# A nanobody against a DUF7674 domain-containing protein

Target, from Gemmatimonas aurantiaca: MLTTAEVMSKLQSIAPGFGEYWNDPENLFRADDGSFTFHGMFVEFSHYVREEFELLDEATRVQLFQFAEECAAHRQRSDTELSNAVYTCFIENLTNEPISAQIRSYLGPKSLALFDAWDNPAGPDAA

Starting nanobody: QVQLQESGGGLVQAGGSLRLSCAASGRNVGGLIVGWFRQAPGKEREFVAAIPWIDGSTKYVDSVKGRFTISRDNSKNTVYLEMNSLKPEDTAVYYCGATDSGGARITKPSQVAYWGQGTQVTVSS

Structure prediction before any mutation:
Amino acid sequence: MLTTAEVMSKLQSIAPGFGEYWNDPENLFRADDGSFTFHGMFVEFSHYVREEFELLDEATRVQLFQFAEECAAHRQRSDTELSNAVYTCFIENLTNEPISAQIRSYLGPKSLALFDAWDNPAGPDAA
Amino acid sequence: QVQLQESGGGLVQAGGSLRLSCAASGRNVGGLIVGWFRQAPGKEREFVAAIPWIDGSTKYVDSVKGRFTISRDNSKNTVYLEMNSLKPEDTAVYYCGATDSGGARITKPSQVAYWGQGTQVTVSS
């Protein structure tokens, strides 16, 4: 079972520029005592990816979406909070954006299925 | 696509309390961050407090910490600002604001996608 600290450490290892976003004084998802949730972490990471995706090198893009796919796959165990955060606070937040078409080719099978359900102007119910 | 409707402003004596409400409606309100800003006469609109719908974490400008509490009621899609120990310096028009979908910052007016109309809070000495 991955902890919030382990996931944060891994995200910053894959994408060191995320540290500047996470430690930004305006980031409200990091509490004053340093605590945070999977959901808040992935909202902030989605913000980083939306802003920086075009500047990330290929290796970083591949690794971050592969790691997200691994986190999403943890749904089968008591890690449902982590997988839920990846779906609702990361993958969903990357749909319907100017960069969405570029991102699609990096998604693993579980992430892609969710992404395609949401990547349309009216959401999945419109299909 | 998001409408914000403020209420609860008024006149109060120094040391008193008020509760502001911001009712949110529209598409995808659950993914937004809602915040309160204020604008005193002759000053720029400034950040007061914020709360995202997703995890309820809160942020406050230093001058209101310990006196103001931001909270939310998911069943009513409403955010509240409870203002206690009010001072004349708190006199301002208070605005509710919200991010666009996927927004992660709301500490500056330029980061706000949707504004309410504003409600006057006047604290008499």

The site combined a target loop running from Asp24 to Phe29, a helical face bearing Val43, Glu44, His47 and Arg50, and a stretch from Thr88 to Glu97. Residues are numbered sequentially along each chain, not by an antibody scheme. All structures and outcomes here were computed rather than measured.

## Step 1. Arg27Lys and Arg105Glu

The predicted effect of this pair on binding was strongly unfavorable, and no reliable pose emerged. In the starting binder, Arg27 of CDR1 had hydrogen-bonded to the target's Pro121 backbone, while Arg105 of CDR3 had formed salt bridges with target Asp24 and Glu44. Charge reversal beside those acids was a plausible cause, though it was not tested alone.

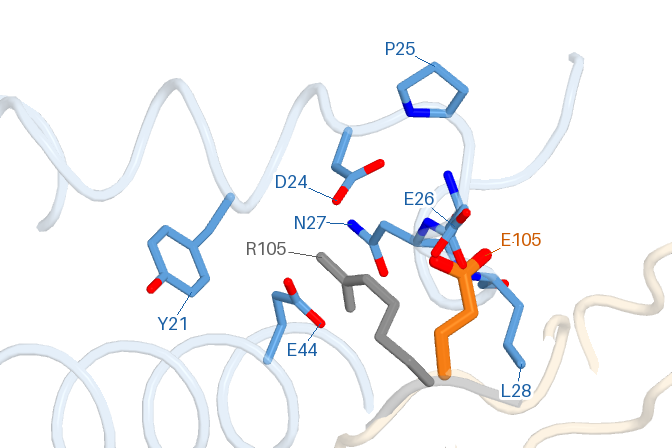
Arg105Glu laid onto the earlier pose near Asp24, Glu26 and Glu44, with the old side chain gray, the new one orange and target residues blue. Throughout, dashed lines are the polar contacts of just the one model drawn; only those that persist from model to model count as bonds in the text.

## Step 2. Ala50Val and Ser101Arg

Compared with the current lead, still the starting design, these substitutions produced much looser predicted binding and no dependable pose. Binder Ala50 (CDR2) had only grazed target Leu28, and Ser101 (CDR3) target Glu97. Either larger side chain may have crowded the interface.

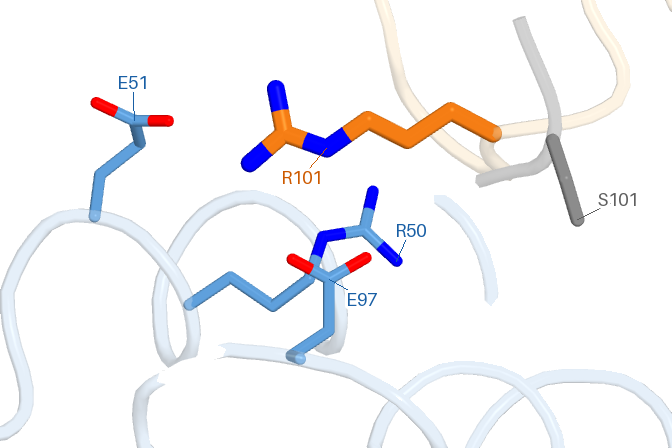
Ser101Arg with target Arg50, Glu51 and Glu97.

## Step 3. Gly31Arg

For predicted binding, Gly31Arg in CDR1 was beneficial, and the variant became the current lead. Glycine had made no steady contact. Arginine formed a salt bridge with target Glu92 and hydrogen bonds to Asn93 and the Thr88 backbone. Its reach and charge apparently outweighed losses elsewhere, including the salt bridge from framework Lys65 to target Asp32.

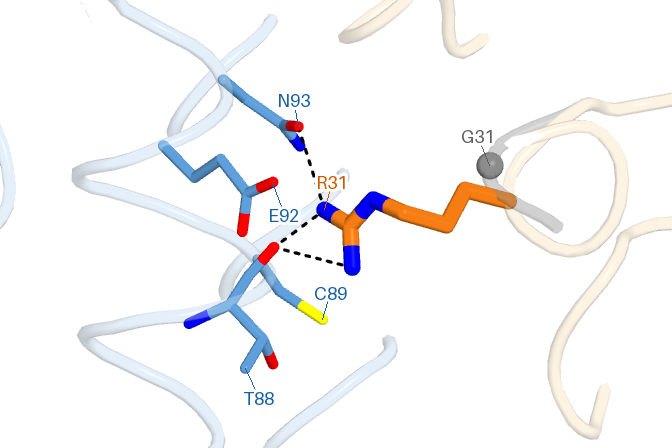
Gly31Arg with target Thr88, Glu92 and Asn93.

## Step 4. Lys59Leu and Arg105Asn

This pair amounted to a large loss for modelled binding, leaving no trustworthy pose. Binder Lys59 (CDR2) had hydrogen-bonded to the target's Pro25 backbone and rested against Leu28. A leucine side chain cannot donate that bond, and asparagine lacks the charge for Arg105's salt bridges, so either could have contributed.

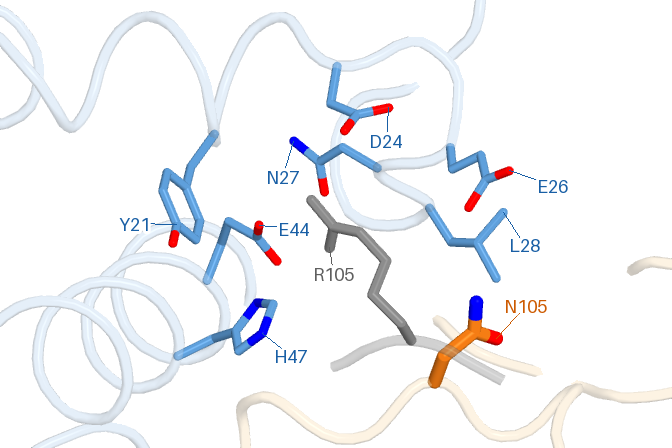
Arg105Asn with target Asp24, Glu26 and Glu44.

## Step 5. Arg31Val

The computed effect of Arg31Val was strongly unfavorable for binding. Valine made no lasting contact, giving up the bonds to target Thr88, Glu92 and Asn93, and binder Ser101 lost a backbone hydrogen bond to target Arg50. A short hydrocarbon side chain seemed unable to serve this polar patch.

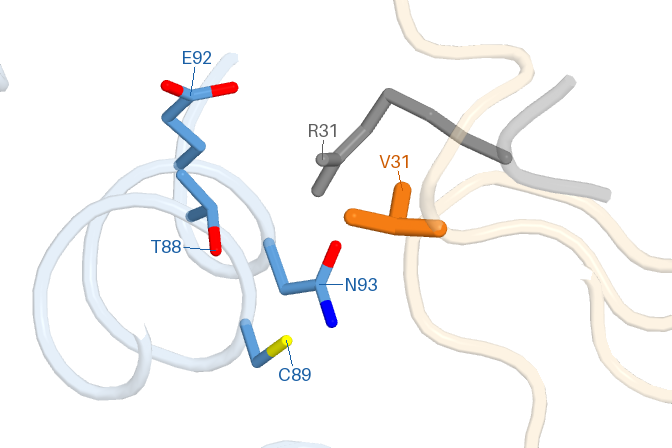
Arg31Val with target Thr88, Glu92 and Asn93.

## Step 6. Ser101Met

Set against the current lead, Ser101Met gave much tighter predicted binding and was carried forward. Serine had offered only its backbone hydrogen bond to target Arg50, whereas methionine settled against Val43 and Cys89. In CDR2, Ile54 regained contact with target Cys89, and Asp55 and Ser57 hydrogen-bonded to Thr37 and the Leu28 backbone, respectively. Covering a nonpolar patch probably drove the gain.

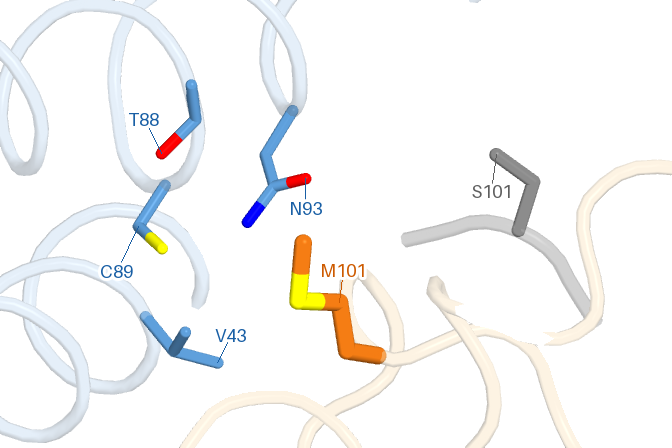
Ser101Met near target Val43 and Cys89, with the old binder laid onto the new pose.

## Step 7. Met101Ile

For modelled binding, Met101Ile was harmful. Isoleucine still touched target Val43 but no longer Cys89. Hydrophobicity alone appeared insufficient, since spanning both residues seemed to need methionine's longer, unbranched chain.

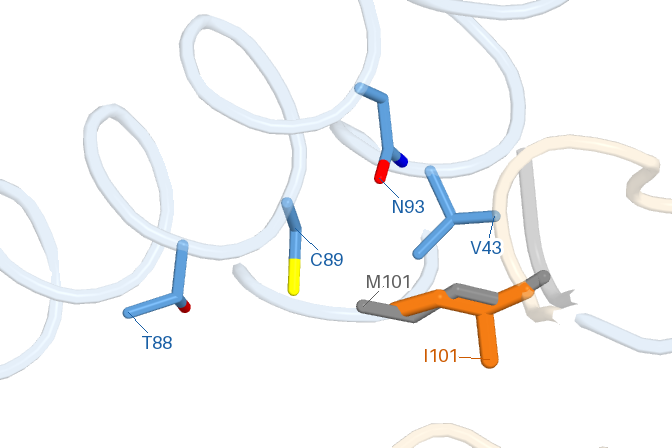
Met101Ile with target Val43 and Cys89.

## Step 8. Arg27Val

Arg27Val left predicted binding essentially unchanged and was not kept. In the current lead, Arg27 no longer made steady contact with the target, and valine made none either. This CDR1 position seemed to contribute little by then.

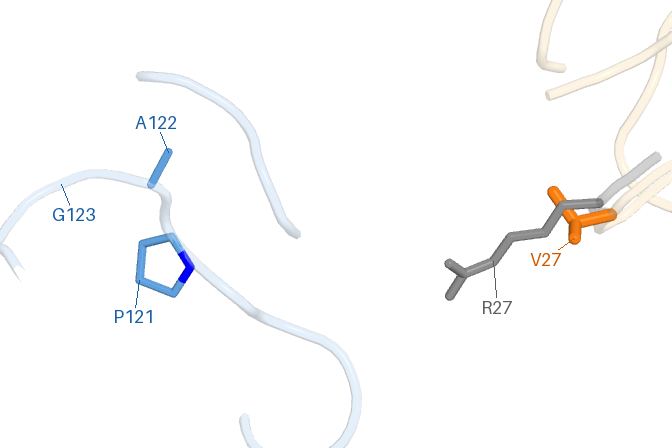
Arg27Val with target Pro121, Ala122 and Gly123.

## Step 9. Ala50Phe and Ile54Thr

The predicted effect of these CDR2 substitutions was strongly unfavorable. Phenylalanine reached target Leu28 and Phe29, where alanine had no steady contact, but binder Ile33 and Ser57 lost their contacts with Leu28. Threonine kept isoleucine's contact with target His39 and lost Cys89. The ring may have displaced its neighbors, or threonine may have covered too little nonpolar surface; the pair could not distinguish these causes.

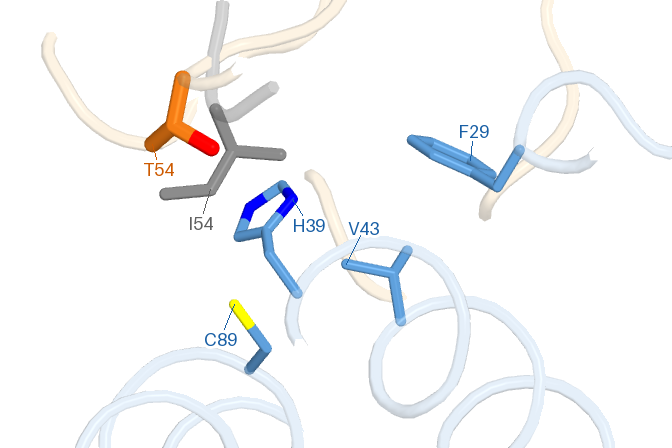
Ile54Thr with target His39, Val43 and Cys89.

## Step 10. Arg31Asp

Relative to the current lead, Arg31Asp produced far looser computed binding. The salt bridge to target Glu92 and the hydrogen bond to Asn93 gave way to a negative charge beside Glu92. Binder Ile54 and Met101 also lost Cys89. Repulsion probably contributed, although valine's earlier result suggested that losing arginine was costly in itself.

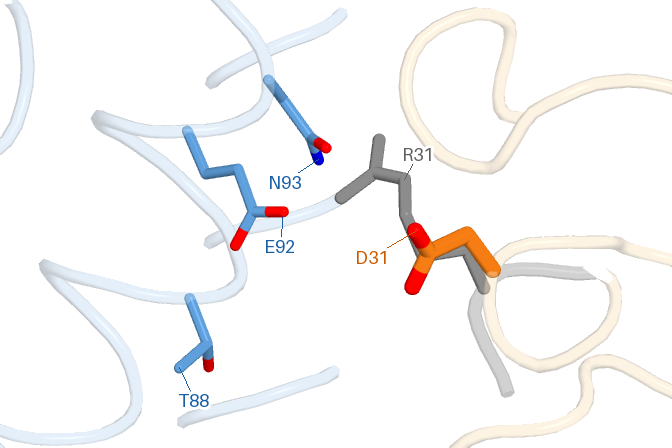
Arg31Asp with target Thr88, Glu92 and Asn93.

## Step 11. Ala104Leu and Arg105Lys

For predicted binding, this CDR3 pair was very harmful. Alanine had lain against target His47, whereas leucine merely brushed Arg50. Lysine still touched target Glu26 but lost Asn27 and the salt bridges to Asp24 and Glu44. Both positions lost contacts, so neither could be blamed alone.

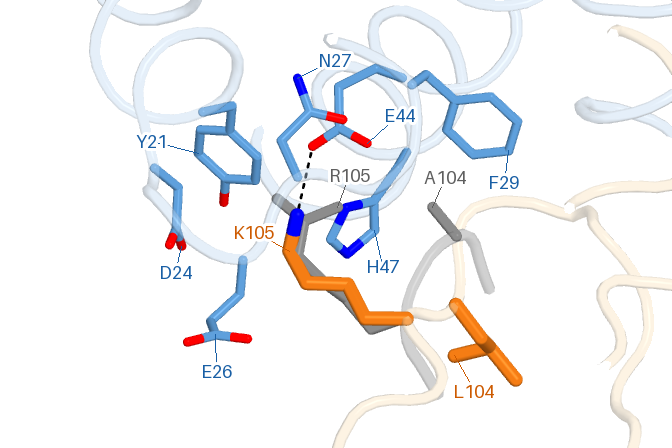
Arg105Lys and Ala104Leu with target Asp24, Glu26, Glu44 and His47.

## Step 12. Arg105Lys

On its own, Arg105Lys was a large loss for predicted binding. Lysine retained the salt bridge to target Asp24 and the contact with Glu26, but missed Glu44 and Asn27. Positive charge was apparently not enough. Arginine's broad guanidinium group can engage two carboxylates more readily than lysine's single amino group.

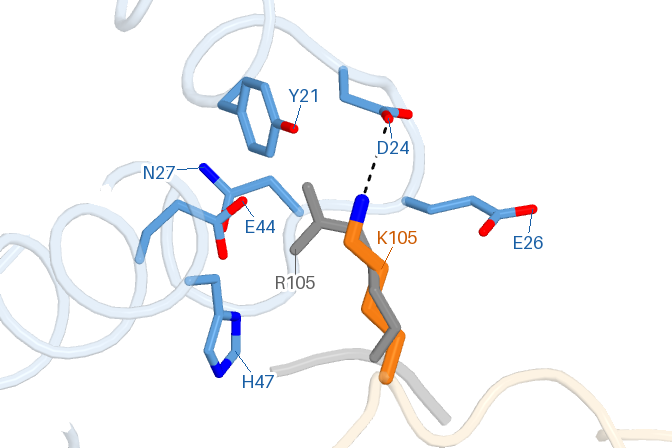
Arg105Lys with target Asp24, Asn27 and Glu44.

## Step 13. Gly103Tyr and Arg105His

The modelled effect of this CDR3 pair was strongly unfavorable for binding. Glycine had scarcely met target His47 and Arg50, while tyrosine hydrogen-bonded to Arg50 and Glu97. Histidine hydrogen-bonded to target Glu26 and Glu44 but made neither of arginine's salt bridges. The new bonds probably could not replace those ion pairs, though tyrosine's own effect remained unknown.

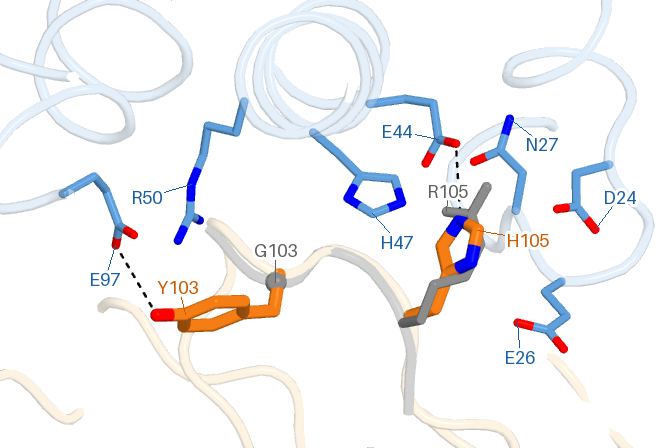
Arg105His and Gly103Tyr with target Glu26, Glu44, Arg50 and Glu97.

## Step 14. Pro52Ala and Gly102Lys

Compared with the current lead, these substitutions produced tighter predicted binding, and both were carried forward. In CDR2, alanine preserved proline's contact with target Phe29, and nearby Asp55 gained a hydrogen bond to the Gly40 backbone. In CDR3, lysine kept glycine's backbone hydrogen bond to target Arg50, lay along Arg50 and Asn93, hydrogen-bonded to the Thr95 backbone and formed a salt bridge with Glu97. A long cationic chain seemed to suit that surface, but neither substitution was tested separately.

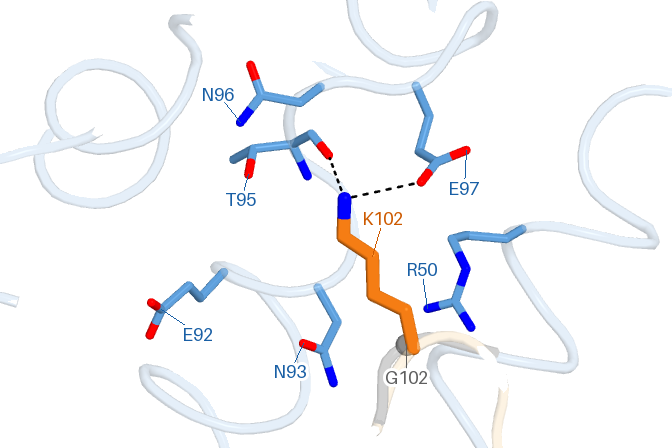
Gly102Lys with target Arg50, Asn93, Thr95 and Glu97.

## Step 15. Lys108Arg

For computed binding, Lys108Arg in CDR3 was inconsequential and was not retained. Lysine had formed a salt bridge with target Glu26, which arginine only skimmed. The contacts did not explain why losing that bridge cost so little.

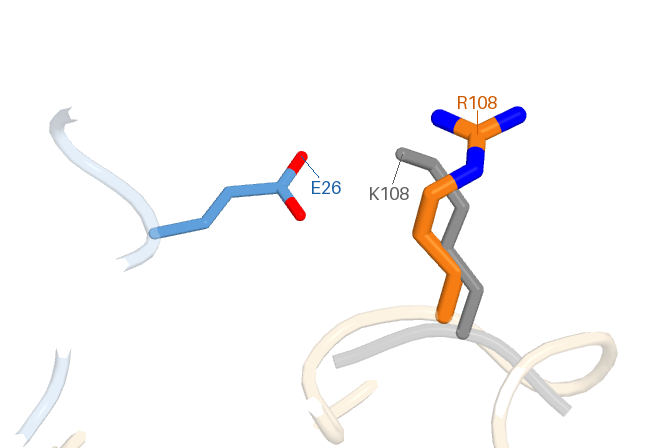
Lys108Arg with target Glu26.

## Step 16. Ala50Gly

Ala50Gly made no real difference to predicted binding, and the current lead stood. Both alanine and glycine made only glancing contact with target Leu28, so the methyl group appeared dispensable.

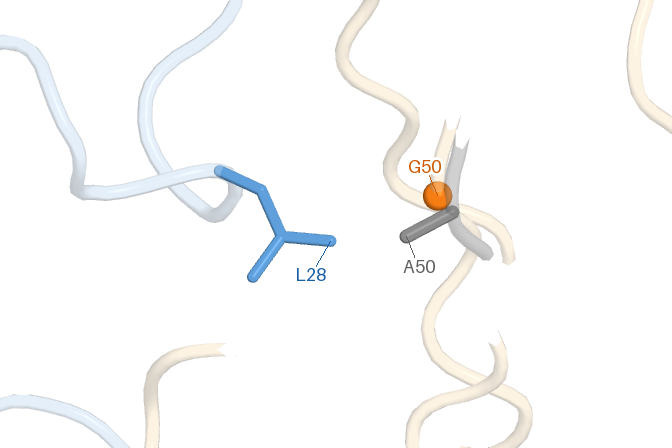
Ala50Gly with target Leu28.

## What the target favored

The best design carried Gly31Arg, Pro52Ala, Ser101Met and Gly102Lys. Its predicted binding was far better than the start's, and its interface was modelled with confidence.

Final nanobody: QVQLQESGGGLVQAGGSLRLSCAASGRNVGRLIVGWFRQAPGKEREFVAAIAWIDGSTKYVDSVKGRFTISRDNSKNTVYLEMNSLKPEDTAVYYCGATDMKGARITKPSQVAYWGQGTQVTVSS

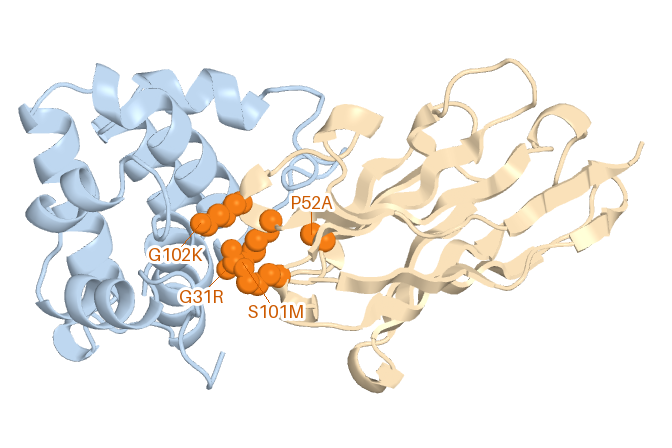
The whole final complex, with the target pale blue, the binder pale orange and side chains differing from the start as orange spheres.

The predictions favored long, positively charged side chains facing the target's acids: Arg105 between Asp24 and Glu44, and Arg31 at Glu92 and Asn93. Lys102 reached target Glu97, though its benefit was seen only alongside Ala52. They also favored a long, flexible nonpolar residue, Met101, across target Val43 and Cys89. Binder Ile54 covered target His39 and Cys89, while Ile33, Ala52, Ser57 and Lys59 lined the Leu28 and Phe29 loop.

The predictions disfavored valine or aspartate at binder position 31, isoleucine at 101, and every replacement tried at 105, even lysine. Enlarging binder Ala50 fared badly too, but only in paired substitutions. Positions 27 and 108 tolerated the single changes tried, without any predicted gain.